# Reading a minibinder's interface with an OmpR/PhoB-type domain

The binder covers a largely helical surface of an OmpR/PhoB-type domain-containing protein from Pseudomonas. A strip of leucines and phenylalanines runs along it, bordered by charged side chains and loops.

Target sequence: MVKPFQFEELEARLNALLRRSSGFIQSTITAGPLLLDLNRKHAALGEQPLALTAYEYRILEYLMLHHQQVVPKERLMEQLYPDDDERDPNVIEVLVGRLRRKLDSSVAFKPIETVRGMGYLFNERCT

Starting binder, 91 residues in three helices: SSLPDRLREKLREIRRVIREGFPSNAELIREFKELRDAFRQYYEQKKREMERYGHSPEGRRYYREVLRLIKRIIVALDRLIDQMEFAYANQ

Every structure and effect described here comes from computation rather than measurement. Each variant is compared with the parent, the best design so far, and all replacements are in the binder.

## 1. R68L and F86S

In helix 3, R68 forms a salt bridge with target D83, while F86 nestles among target Q26, I29, L65, H67, C126 and T127. The pair is likely a large setback, so the parent stays.

L68 still touches D83 but cannot pair with its charge, S86 only hydrogen-bonds to Q26, and the binder shifts. Emptying the aromatic ring's site seems costly, though the lost salt bridge may also matter.

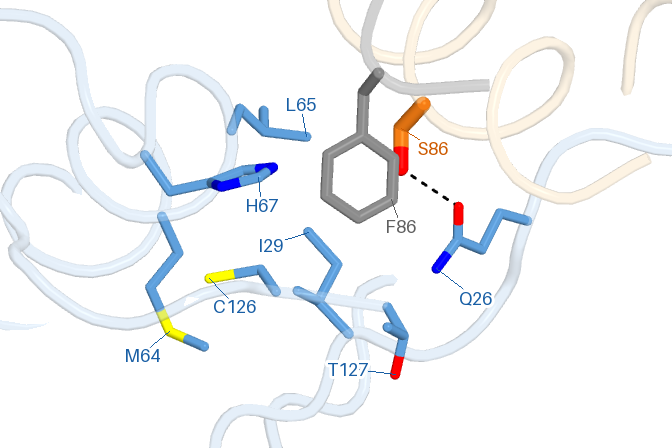
F86S near target Q26, I29, L65 and H67, with the old side chain gray, the new one orange and target residues blue. These views use one predicted model apiece and draw its polar contacts as dashes; the text follows the consensus of the predictions, so the two can differ.

## 2. F22P

F22 lies in the loop after helix 1, without lasting target contact. My guess is that F22P strengthens predicted binding, and it becomes the parent.

P22 makes no steady contact either, but its neighbor P23 now rests against target F24. Proline restricts the backbone and may hold the loop in a useful shape.

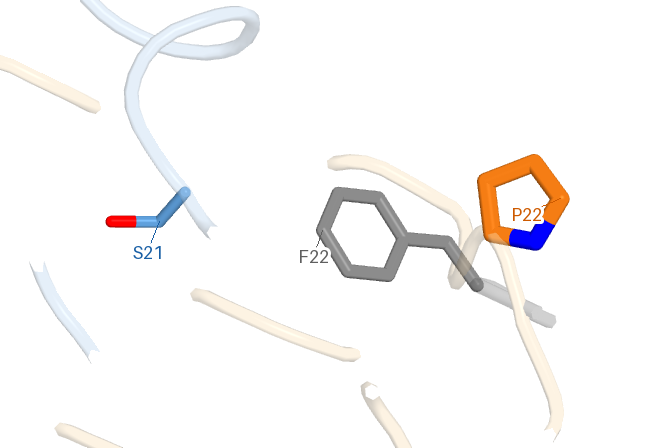
F22P beside target S21.

## 3. E9V and E51A

Neither E9 in helix 1 nor E51 in helix 2 holds onto the target. Modelling E9V and E51A suggests essentially unchanged binding, and neither is kept.

The new side chains also stay clear of the interface, which probably explains the tolerance.

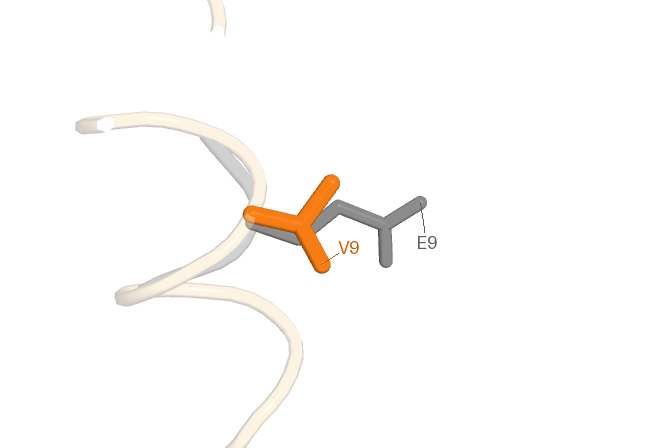
E9V, with no target residue close enough to draw.

## 4. F39K and R79L

F39 in helix 2 lies against target L10. R79 in helix 3 touches target R58, pairs with E61 and hydrogen-bonds to the L38 backbone, despite the positive charges of K41 and R58 nearby. These replacements are predicted to reduce affinity sharply and are dropped.

K39 leaves L10, L79 merely grazes the target, and the binder moves. Lysine is a poor partner for a greasy strip, and leucine cannot make arginine's polar bonds; either could be responsible.

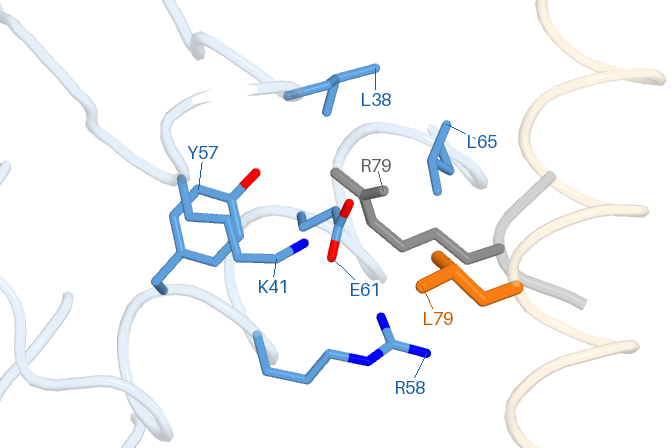
R79L near target L38, K41, R58 and E61.

## 5. L11A and D82H

L11 in helix 1 meets target L10, while D82 in helix 3 touches target L65 and hydrogen-bonds to H66. L11A with D82H: a much worse binder by prediction, so the parent stands.

H82 keeps the H66 bond but loses L65, A11 makes no steady contact, and the binder repositions. Lost packing at either site could explain this.

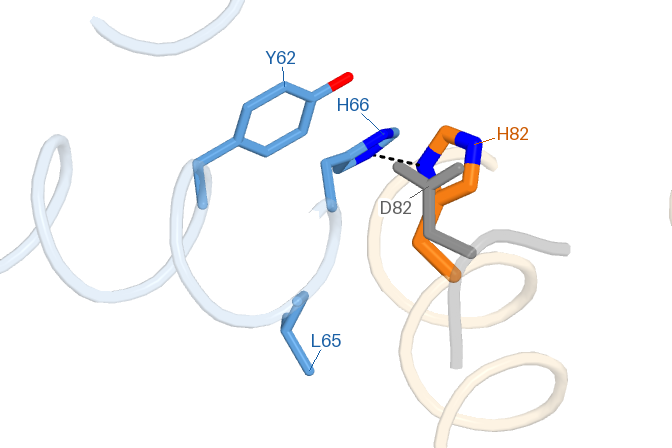
D82H near target Y62, L65 and H66.

## 6. L11A and L69V

Here the replacement of L11, the partner of target L10, is combined with one at L69 in helix 3, which touches target F7. The pair is likely a setback and is not retained.

Neither shorter side chain keeps its contact, and the binder shifts. The hydrophobic strip seems to need side chains long enough to reach it. L11A has now appeared in two weaker variants, though never alone.

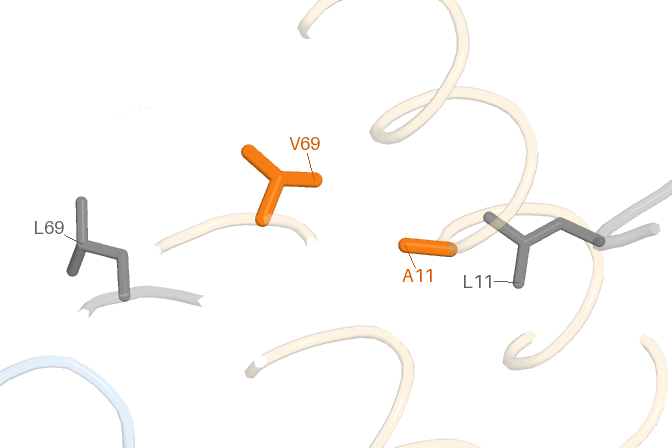
L11A and L69V, with the old binder laid onto the new pose and no target residue close enough to draw.

## 7. R15W and N90F

R15 in helix 1 touches target L17 and sits near the like-charged R13. N90, at the end of helix 3, hydrogen-bonds to target Q26. I expect these replacements to weaken binding greatly, and the parent remains.

W15 leans on R13 and L17, and F90 on T127. However, the Q26 bond goes, as does binder I14's contact with L17. The bulky rings may disturb existing packing more than they add to it.

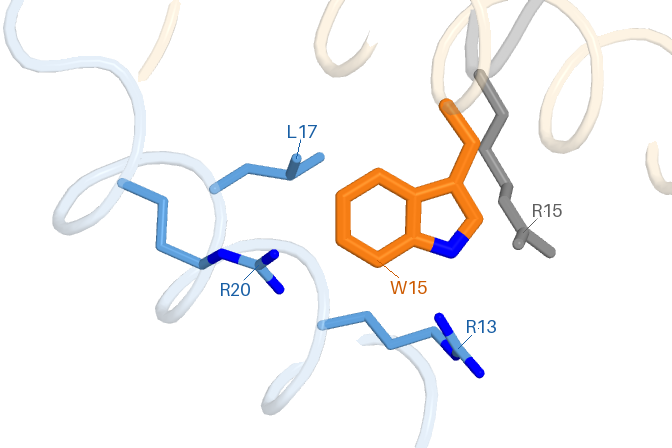
R15W near target R13, L17 and R20.

## 8. Y62R

Y62 in helix 3 only brushes target V2 and P4. Modelling Y62R suggests about the same binding, and it is not adopted.

R62 finds no lasting partner. The tyrosine's marginal contact apparently contributes little.

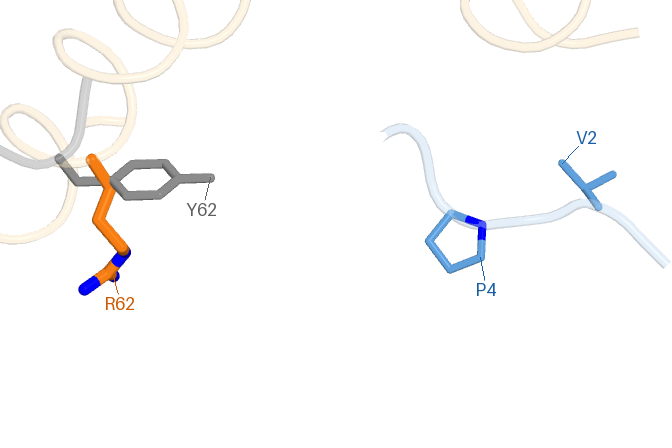
Y62R near target V2 and P4.

## 9. I18M and R79Q

I18 in helix 1 touches target R20, and R79 makes its bonds to target E61 and L38. The two replacements are predicted to be neutral for affinity, so the parent is unchanged.

M18 keeps the R20 contact. Q79 scarcely reaches the target, but binder Q83 gains a hydrogen bond to E61. That bond, and relief from nearby positive charges, may offset the lost salt bridge. Arginine therefore looks dispensable here, which casts suspicion on F39K in variant 4, although leucine at 79 may behave differently from glutamine.

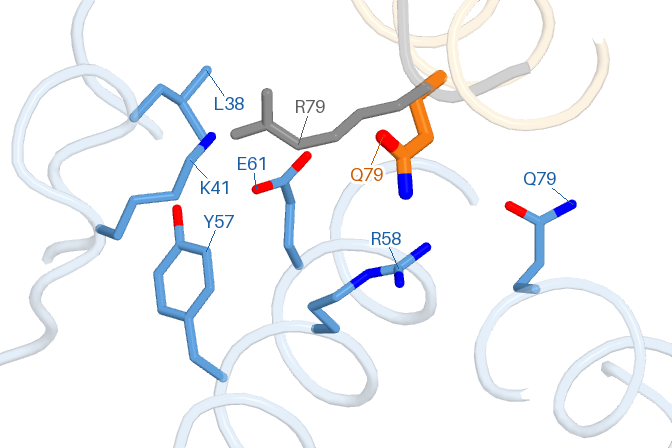
R79Q near target L38, R58, E61 and Q79.

## 10. I18F and M84L

I18 contacts target R20, while M84 in helix 3 contacts target F24. I18F with M84L: a better predicted binder, and the new parent.

F18 spreads across target L17, R20, S21 and F24, and L84 reaches both F24 and I25. A broad ring may cover this patch better than isoleucine or methionine, but the two replacements cannot be credited separately.

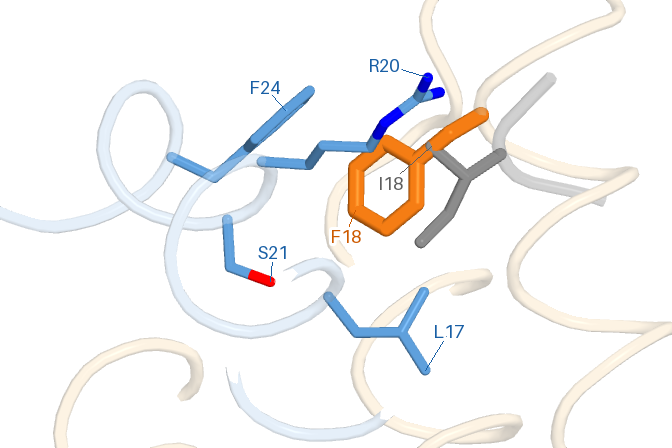
I18F near target L17, R20, S21 and F24.

## 11. I73V and F86V

Both positions are in helix 3: I73 touches target F7, L10 and L14, and F86 occupies the site between target I29, L65 and H67. The pair is likely a severe setback and is discarded.

The model cannot place this binder reliably, so no new contacts can be read. Trimming two well-packed side chains plausibly removes too much support. As in variant 1, the loss of F86 is not tested alone.

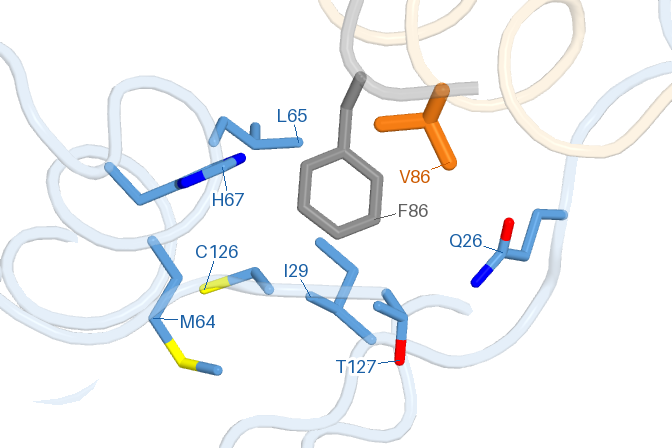
F86V, with target Q26, I29, L65 and H67 among the residues drawn.

## 12. R15E and L80N

In this parent, R15 only skims target L17 and R20, while L80 in helix 3 lies against target L18 and S21. My guess is that the pair strengthens predicted binding, and both replacements are carried forward.

E15 forms a salt bridge with target R13 and packs against L17. N80 keeps the L18 contact and hydrogen-bonds to S21. Each now complements a polar neighbor, so either or both may help.

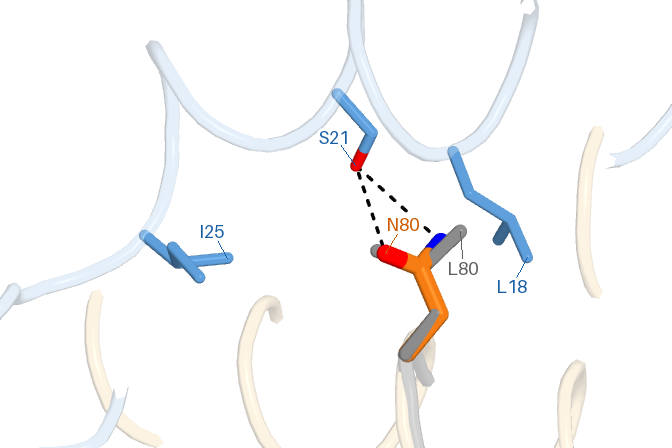
L80N near target L18, S21 and I25.

## 13. E15R and R72M

E15 pairs with target R13 and touches L17, and R72 in helix 3 pairs with target D83. Modelling E15R and R72M suggests much poorer binding, so the parent is kept.

Both salt bridges vanish, and the binder shifts, with I14 and F18 leaving target L17. Charge pairing may help position the hydrophobic contacts. Earlier parents carried R15, so that reversal alone may not explain so large a loss.

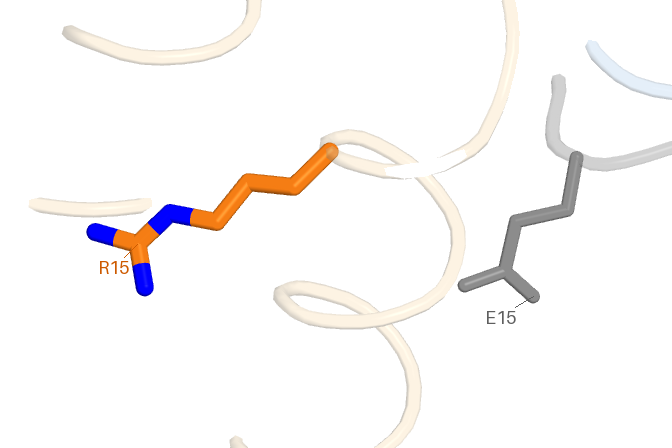
E15R, with the old binder laid onto the new pose and no target residue close enough to draw.

## 14. N25L and M50R

In helix 2, N25 hydrogen-bonds to the backbone of target F24, while M50 has no regular target partner. These replacements are predicted to leave affinity about level and are set aside.

L25 packs against F24 instead, and R50 stays off the target. Elsewhere, binder R8 gains a salt bridge with target E9 while binder F39 loses target L10 and L14. The gains and losses may cancel.

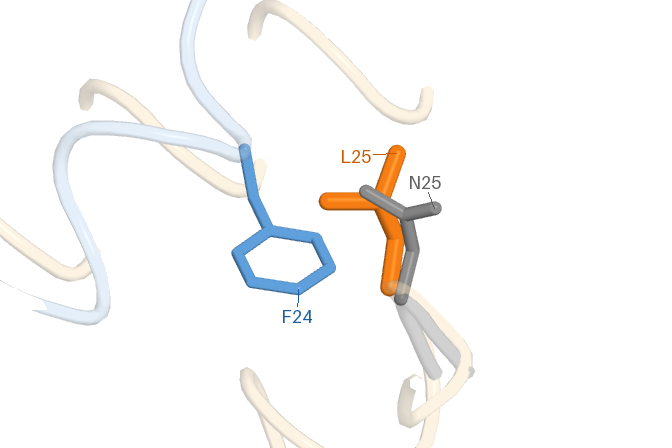
N25L beside target F24.

## 15. E13D and Q83L

E13 in helix 1 makes no steady contact, whereas Q83 in helix 3 touches target I25, L38 and L65. E13D with Q83L: no real change in predicted binding, and no change of parent.

D13 stays clear, and L83 touches the same three residues. Filling that space may matter more than polarity.

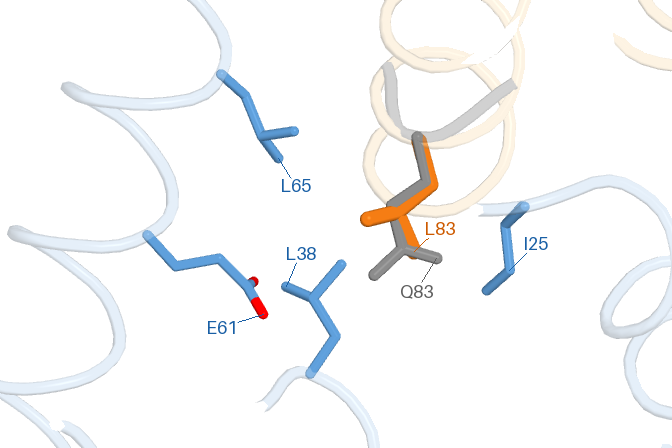
Q83L near target I25, L38, E61 and L65.

## 16. P23K and R40K

P23 in the loop rests on target F24, and R40 in helix 2 has no lasting target contact. The pair is likely a wash and is not taken up.

Neither lysine engages the target, but binder P22 takes over the F24 contact, perhaps compensating.

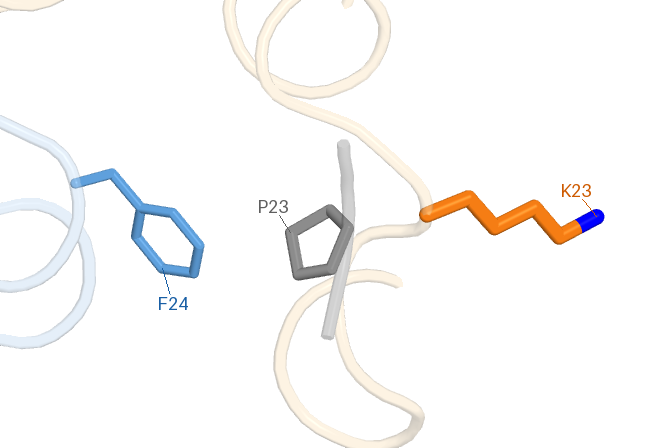
P23K beside target F24.

## The best design

Variant 12 is the best overall, carrying R15E, I18F, F22P, L80N and M84L. Its interface is modelled confidently, and its predicted binding is far better than the start's.

Final sequence: SSLPDRLREKLREIERVFREGPPSNAELIREFKELRDAFRQYYEQKKREMERYGHSPEGRRYYREVLRLIKRIIVALDRNIDQLEFAYANQ

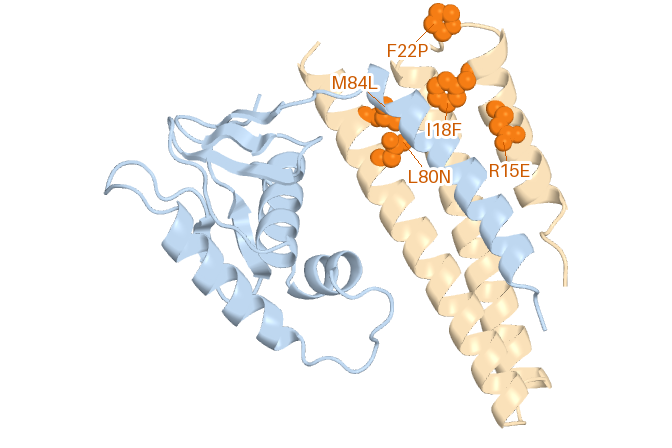
The whole final complex, with the target pale blue, the binder pale orange and side chains that differ from the start as orange spheres.

## What the predictions favor

The predictions favor full-sized hydrophobic side chains at binder L11, F39, L69 and I73, covering target F7, L10 and L14. They also favor F18 and L84 around target F24, and the F86 ring between target I29, L65 and H67. Proline at binder position 22, the only improvement isolated, may help by shaping the loop.

Around this core, the favored polar residues match their partners: binder E15 with target R13, R72 with D83, N80 with S21, D82 with H66, and N90 with Q26. Binder positions 25, 62, 79 and 83 accept some change.

Avoid shrinking the hydrophobic core residues, putting charge against the leucine strip, removing both salt bridges at 15 and 72, or adding bulky rings at 15 and 90. Because these replacements came in pairs, the warnings apply most firmly to the combinations tested.